Biochemist: The target is an N-acetyltransferase from Gammaproteobacteria: MNTRIITWTNSILEIDEEAYNALQQSGYPFLSYPFLSALEESGVCTAENGWQPMFLCVYEGSALVGVMPGYLKSHSYGEYVFDWSWAHAYDQHQLPYYPKFICAVPFTPVMGPRFLWDKQHEEHDVGCYMIEAIKTFCQENNLSSWHCLFPDPEQHACLENLGDLLTRVDCQYHWHNRNYHSFEDFLLRMTSRKRKNIKKERRRIIEQELKIKRFTSVGITDELLEHFYLFYHSTYLKRGRQGYLNKRFFKSVLAQLKDQILLVMAFREDQPVAGSLFFYDQTALYGRYWGSLQEYDGLHFECCYYQGIEFCIEHSLLRFDPGTQGEHKISRGFEPTFTRSLHYISHSGFRDAISRFVQQERIHIEAYANEARSLLPFNQENS

The starting minibinder is: MSRSDAEQVLWNDFMLVFRVRMLYGRVDKTGDEKDRELADKLLDEAQKIEEKEGGLAIEYLNDPF

The two are predicted to dock like this:
């Protein structure tokens, strides 16, 4: 009997881990059971802070055949697909925008899988069923909208054709490993002027008496993590804010995902002073967190970009995704890469207005990406 | 409810941030001081608006990687 049953759950912890892992088979760390569990158990994703877990689960009998990681939201912080002007427009028309519903990895603007389903089904069959369930859930609970943030191109293509979904486009900057043998080999693809500038930036690290070390797996000690969290936390405090993540989160992900973590630490006179934390899988490096006690010239670029590029070359990773923004990445060889989100808007009038907005936004983003490609530092003779 | 008003709100916020992104990309290549001054001014303007309502410039500062 192939009767499908929908279950809405308030926690990933209520989903059987083995069954979940059978659906989530990629190395992508941010949709893994331990990553999502760490977000909930650390207390950073709760109803009280506007990130209420609400997972869609699809069963056929006792078999889990589909999951959408979801969150009910009372604000738009931590999403990195920005809809603040949408919320403002709703308010001006005396309509509630929040709560809204999203499929996302909290605080993690990294392209990847979003809907998980049994590989033995036609992917569109379960996907259609799940989208209709999401629309019904929004209607029954008076939610303004549902949003799927940063689906990878395959997931986006699969979901785009399902119902009244609008696609929004933005631009990030990713580094691609073009079979480089070393960091110097990578620099040889650049113009002489830019190659010299990067070499000067890296020499300045040495001139400031800074030593940079990379740590992976068992090399990441609890002591190093304590120092890193101090730097992460202090960086947000200097800006009058608390970061989205806490020490309990970092301890949990290190304990369960340490073989997928790169920690870069900077030392001055054997004292740790800054760090950057990355995740990786079999194909890509993902730069996520940074912190320092004080500013050192060029240190952020060294720890977050150049050390990441070297790691990718040494470990034959194909791509480095260093996060959301930073036009400074373009001149350092990070190439424009489109990101996407999918949107279901319950209100027909606002759906029409948002549809026209995202069509025009896309035109400008595409023009921006074309200009950004012309600003890349690569020379034509070595391409 | 006026669709024109809703569209204008959506568009005004986008265009301000879009101009900032374009100018900083050009400044990184050219070093043009006038473009840098304009980009800095527009970014400051966007941040002041967004501190009251949230937005792209505020969240940009929360991803410091």
């Amino acid at each position: 009997m192939n009767t499908r049953i929908i279950t809405w759950t308030n926690s990933i912890l209520e989903i059987d881990e083995e069954a979940y892992n059978a659906l989530q088979q990629s190395g992508y760390p941010f949709l893994s059971y331990p990553f999502l569990s760490a977000l909930e158990e650390s207390g950073v994703c709760t109803a009280e802070n506007g990130w209420q877990p609400m997972f869609l689960c699809v069963y056929e009998g006792s078999a889990l055949v589909g999951v959408m990681p979801g969150y009910l939201k009372s604000h738009s912080y931590g999403e990195y697909v920005f809809d603040w002007s949408w919320a403002h427009a709703y308010d001006q028309h005396q309509l509630p925008y929040y709560p809204k519903f999203i499929c996302a990895v909290p605080f993690t603007p990294v392209m990847g899988p979003r809907f998980l389903w049994d590989k033995q089904h036609e992917e569109h069959d379960v996907g259609c069923y799940m989208i209709e369930a999401i629309k019904t859930f929004c209607q029954e609970n008076n939610l303004s909208s549902w949003h799927c943030l940063f689906p990878d191109p395959e997931q986006h293509a699969c979901l785009e054709n399902l119902g009244d979904l609008l696609t929004r486009v933005d631009c990030q900057y990713h580094w691609h490993n073009r079979n480089y043998h070393s960091f110097e080999d990578f620099l040889l693809r650049m113009t002489s002027r830019k190659r010299k500038n990067i070499k000067k930036e890296r020499r300045r690290i040495i001139e400031q008496e800074l030593k940079i070390k990379r740590f992976t797996s068992v090399g990441i000690t609890d002591e190093l993590l304590e120092h890193f969290y101090l730097f992460y936390h202090s960086t947000y405090l200097k800006r009058g804010r608390q970061g989205y993540l806490n020490k309990r989160f970092f301890k949990s992900v290190l304990a369960q995902l340490k073989d997928q973590i790169l920690l870069v630490m900077a030392f001055r006179e054997d004292q740790p002073v800054a760090g950057s934390l990355f995740f990786y899988d079999q194909t890509a490096l993902y730069g996520r967190y940074w912190g320092s006690l004080q500013e050192y010239d060029g240190l952020h670029f060294e720890c977050c970009y150049y050390q990441g590029i070297e790691f990718c070359i040494e470990h034959s990773l194909l791509r480095f995704d260093p996060g959301t923004q930073g036009e400074h990445k373009i001149s350092r060889g990070f190439e424009p890469t489109f990101t996407r989100s999918l949107h279901y808007i319950s209100h027909s009038g606002f759906r029409d207005a948002i549809s026209r907005f995202v069509q025009q936004e896309r035109i400008h983003i595409e023009a921006y990406a074309n200009e950004a490609r012309s600003l890349l530092p690569f020379n034509q003779e070595n391409s | 409810m006026s669709r024109s008003d809703a569209e204008q709100v959506l568009w005004n916020d986008f265009m301000l941030v879009f101009r900032v992104r374009m100018l900083y990309g050009r400044v990184d290549k050219t070093g043009d001081e006038k473009d840098r001054e304009l980009a800095d001014k527009l970014l400051d303007e966007a941040q002041k608006i967004e501190e009251k309502e949230g937005g792209l410039a505020i969240e940009y500062l929360n991803d410091p990687f």

Structural biologist: All structures and outcomes here are computer predictions, with binding judged by a model's interface score rather than measured.

Biochemist: What happens with D13H in the binder's first helix, together with F65V at its C-terminus?

Structural biologist: The mutant ranks lower, so the start remains the working design. Neither has a reliable placement on the target, so contacts cannot explain the drop, and neither mutation can be blamed alone.

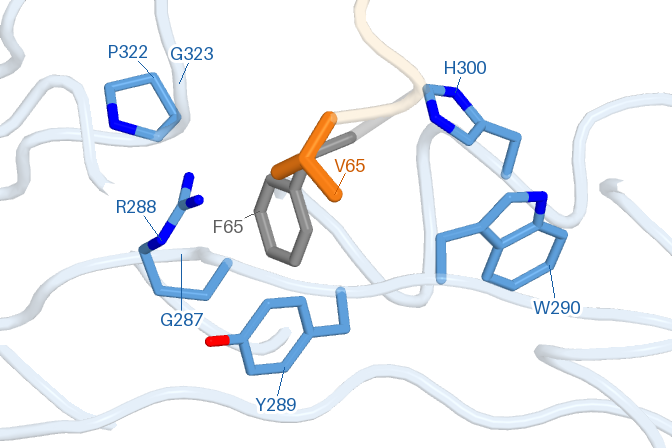
F65V is shown near target Arg288, Tyr289 and His300, with the old side chain gray, the new one orange and target residues blue. These views use one predicted model apiece and draw its polar contacts as dashes; the text follows the consensus of the predictions, so the two can differ.

Biochemist: And L61I, in the third helix?

Structural biologist: It ranks about the same and is not kept. Ile61 hydrogen-bonds to target Gln325, but through its backbone, which leucine could equally offer.

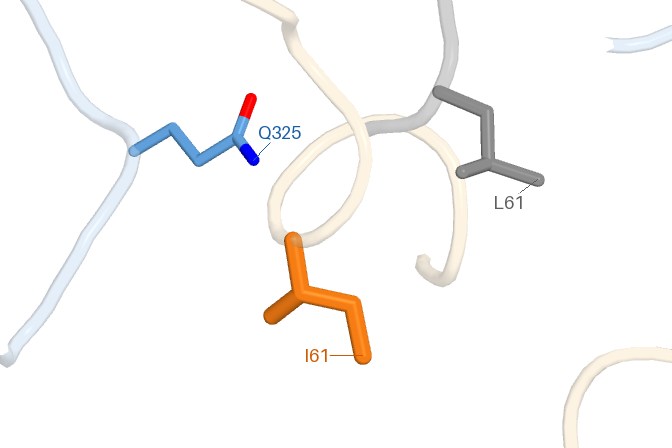
L61I appears beside target Gln325, with the old binder overlaid on the new pose.

Biochemist: What about G54I, in the loop after the second helix?

Structural biologist: This mutant is predicted to bind more weakly, so Gly54 stays. A branched side chain may restrict a turn that glycine accommodates, though there are no dependable contacts to consult.

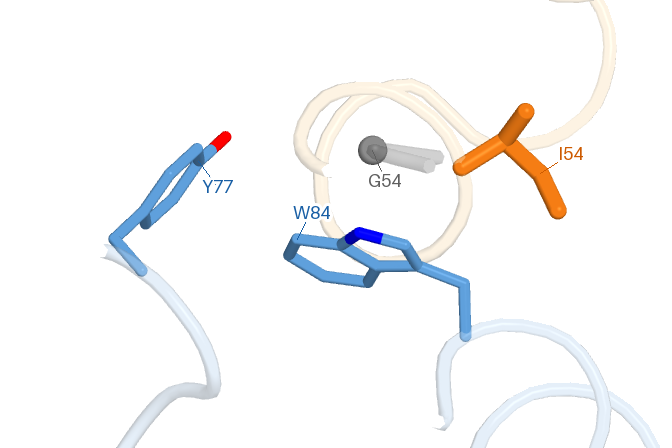
G54I is shown with target Tyr77 and Trp84.

Biochemist: Does R3K, near the N-terminus, matter?

Structural biologist: The score is essentially unchanged, and Arg3 stays. The swap preserves the positive charge, and the binder's placement remains uncertain.

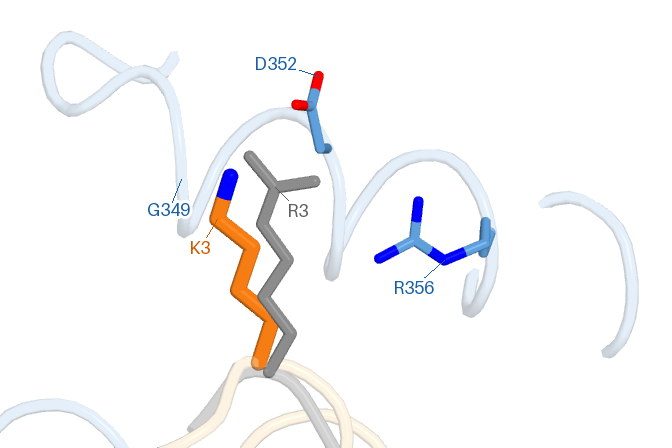
R3K is shown with target Asp352 and Arg356.

Biochemist: Suppose R3P is paired with D5T, early in the first helix?

Structural biologist: The pair ranks level with the working design and is set aside. Pro3 only grazes target Ala353 and Arg356, and Thr5 brushes target His93, suggesting that both lie at the rim.

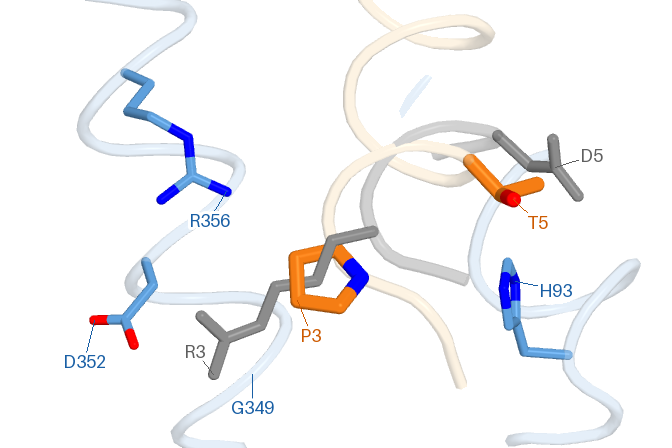
R3P and D5T appear with target His93, Asp352 and Arg356.

Biochemist: How does F14S, in the first helix, fare?

Structural biologist: It makes no appreciable difference, and Phe14 stays. Neither version settles into a convincing position, so this says little about the ring's value in a formed interface.

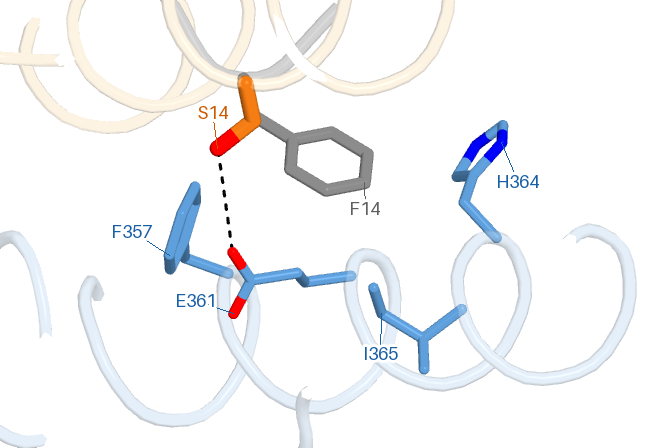
F14S is shown with target Phe357, Glu361 and His364.

Biochemist: And L10I, a turn earlier?

Structural biologist: This mutant is expected to be a stronger binder and becomes the working design. The binder now has a defined placement, with Ile10 against target Ser85, Trp86, Ala89 and Phe357. Isoleucine branches closer to the backbone than leucine, and that shape may better fit this largely hydrophobic patch.

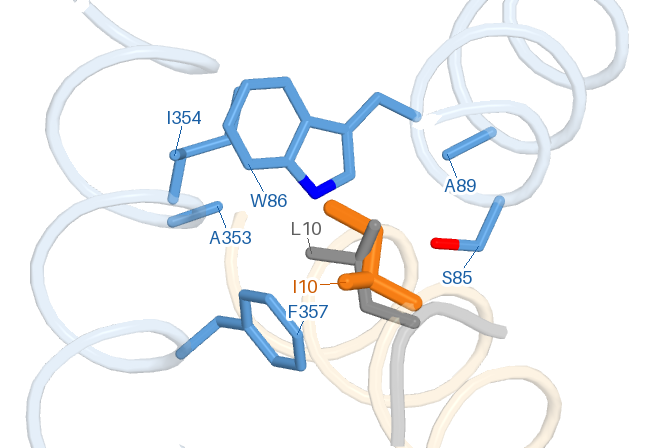
L10I appears among target Ser85, Trp86, Ala89 and Phe357.

Biochemist: What does D63M do in the C-terminal tail?

Structural biologist: It leaves the ranking about where it was, so Asp63 stays. The aspartate forms a salt bridge with target Arg288 and hydrogen-bonds to target Thr324. Methionine gives these up and rests against target Tyr80, Thr324 and Gln325, while binder Phe65 loses its backbone hydrogen bond to target His300. The new packing may offset the polar losses.

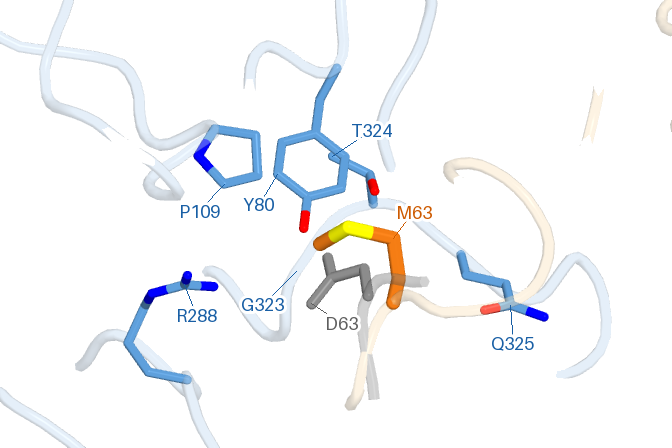
D63M is shown with target Tyr80, Arg288, Thr324 and Gln325.

Biochemist: What about L56D, in the loop before the third helix?

Structural biologist: The mutation is computed to be favorable and is carried forward. Like leucine, Asp56 lies against target Tyr77, but it adds a salt bridge to target Arg241. That charge pairing probably explains the gain, even though binder Arg26 loses its bridge to target Glu371.

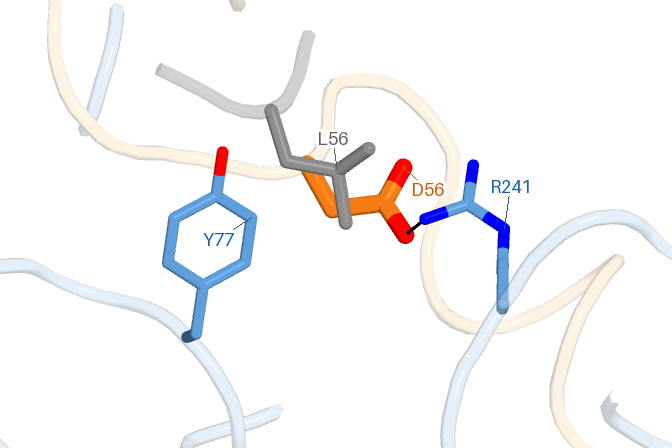
L56D appears beside target Tyr77 and Arg241.

Biochemist: And G25L, late in the first helix?

Structural biologist: This mutant is predicted to bind more tightly, and Leu25 joins the working design. Glycine scarcely reaches target Glu327, whereas leucine nestles among target Glu327, Tyr368, Glu371, Ala372 and Leu375. It likely fills vacant space and may also steady the helix. Elsewhere, binder Phe65 gains contact with target Tyr305, and binder Asp28 leaves target His328.

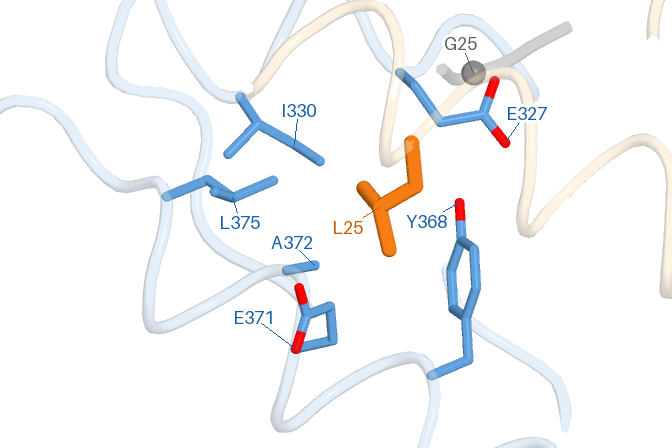
G25L is shown with target Glu327, Tyr368, Ala372 and Leu375.

Biochemist: How about N62E, in the tail?

Structural biologist: The score hardly moves, so Asn62 is retained. Glutamate trades a hydrogen bond to target Tyr244 for packing and a salt bridge with target Arg241. Since binder Asp56 already pairs with that arginine, another acid may add little.

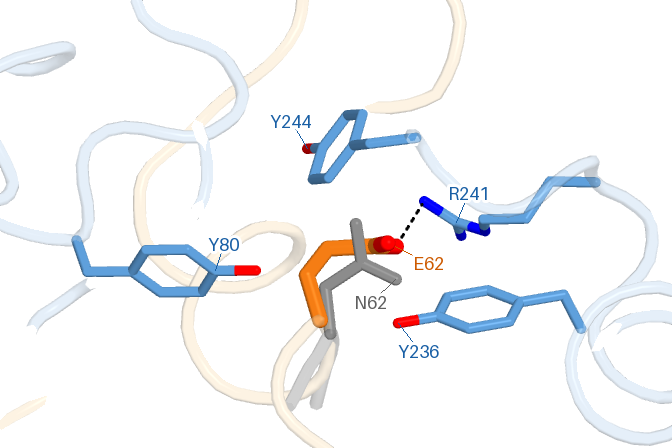
N62E appears with target Tyr80, Tyr236, Arg241 and Tyr244.

Biochemist: What comes of E50A, in the second helix?

Structural biologist: It is superior by the score and is kept. Glu50 has no lasting contact with the target, while Ala50 sits against target Trp84. Binder Asp13 and Val17 also reach that ring, and binder Met15 meets target His364, although some contacts elsewhere lapse. A small nonpolar side chain plausibly lets both helices close around the tryptophan.

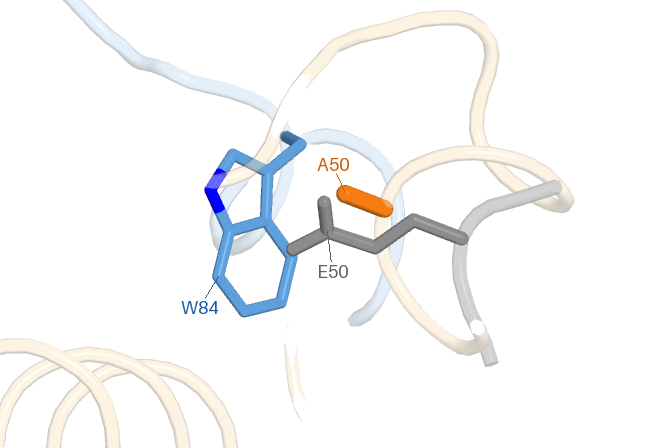
E50A is shown beside target Trp84, with the old binder overlaid on the new pose.

Biochemist: And D28V in the first helix, combined with E53N in the second?

Structural biologist: Together they rank higher, and both enter the working design. Val28 keeps the aspartate's contact with target Glu327 and adds target Leu375. Glu53 lies against target Ala87 and His88, close to the like-charged Asp91; neutral Asn53 touches target Trp84 and His88 and retains the backbone hydrogen bond to target Tyr98. Each mutation may relieve repulsion between acids, but their contributions cannot be separated.

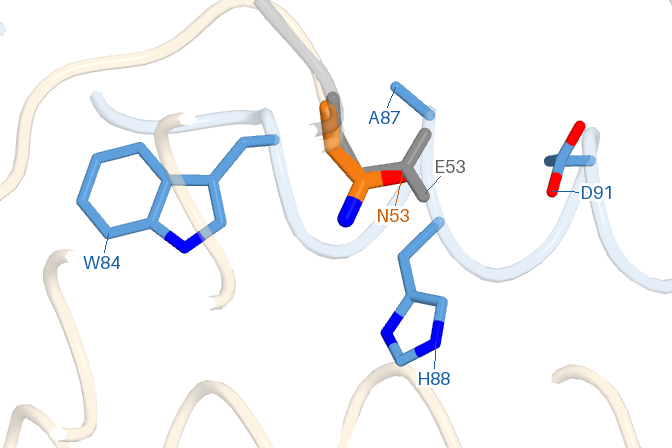
E53N appears with target Trp84, Ala87, His88 and Asp91.

Biochemist: What does F18S do, midway along the first helix?

Structural biologist: Predicted binding is much the same, and Phe18 stays. Its ring lies against target His364 and Tyr368, while serine only skims His364. Binder Glu59 and Tyr60 pick up contacts that might compensate, but others disappear, so the contacts do not clearly explain this tolerance.

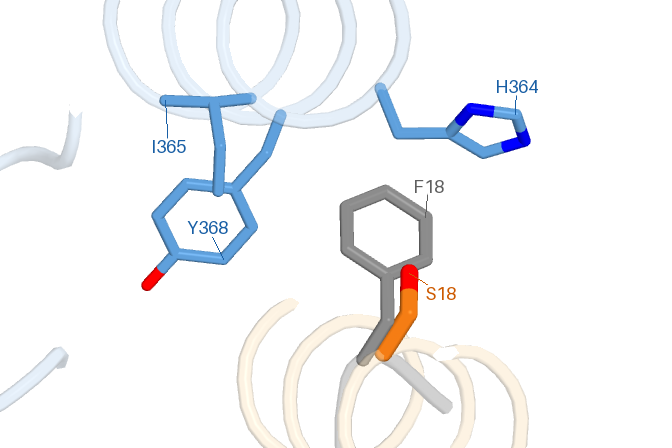
F18S is shown with target His364, Ile365 and Tyr368.

Biochemist: And Y24F, farther along that helix?

Structural biologist: It ranks on a par with the working design and is not adopted. Either ring rests against target Glu327, so the hydroxyl appears dispensable.

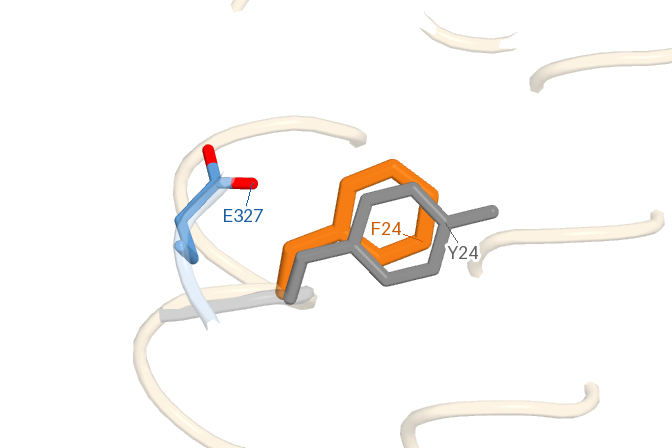
Y24F appears beside target Glu327.

Biochemist: Which design is best overall?

Structural biologist: The one carrying L10I, G25L, D28V, E50A, E53N and L56D, which ranks far above the start and has a confidently predicted interface. Its sequence is: MSRSDAEQVIWNDFMLVFRVRMLYLRVVKTGDEKDRELADKLLDEAQKIAEKNGGDAIEYLNDPF

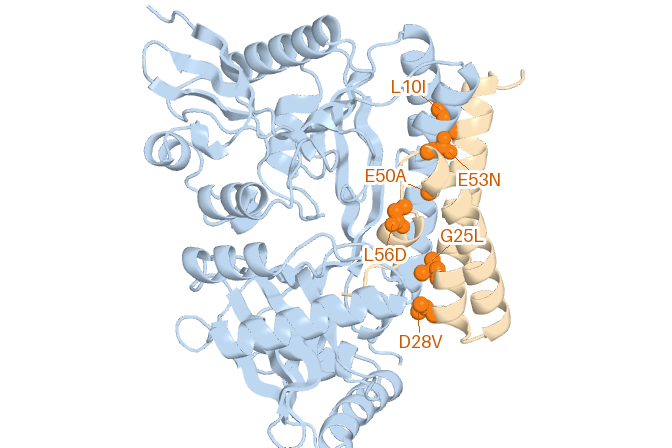
The whole final complex shows the target in pale blue and the binder in pale orange, with side chains that differ from the start as orange spheres.

Biochemist: So what does this target want from a binder?

Structural biologist: The predictions favor well-fitted nonpolar side chains on the binder: isoleucine at position 10 against target Trp86 and Phe357, leucine at 25 against target Tyr368 and Leu375, and a small alanine at 50 against target Trp84. They also favor an acid at 56 facing target Arg241 and, taken as a pair, neutral residues at 28 and 53 near target Glu327 and Asp91.

The modelled interface further uses binder Arg21, salt-bridged to target Asp170, and binder Phe65, tucked among target Phe278, Tyr289 and Tyr305, though no mutant isolates either. Positions 18, 24, 62 and 63 tolerate the substitutions tried without benefiting. The predictions argue against replacing Gly54 with isoleucine, combining D13H with F65V, or keeping acids at both 28 and 53, where they face the target's own negative charges.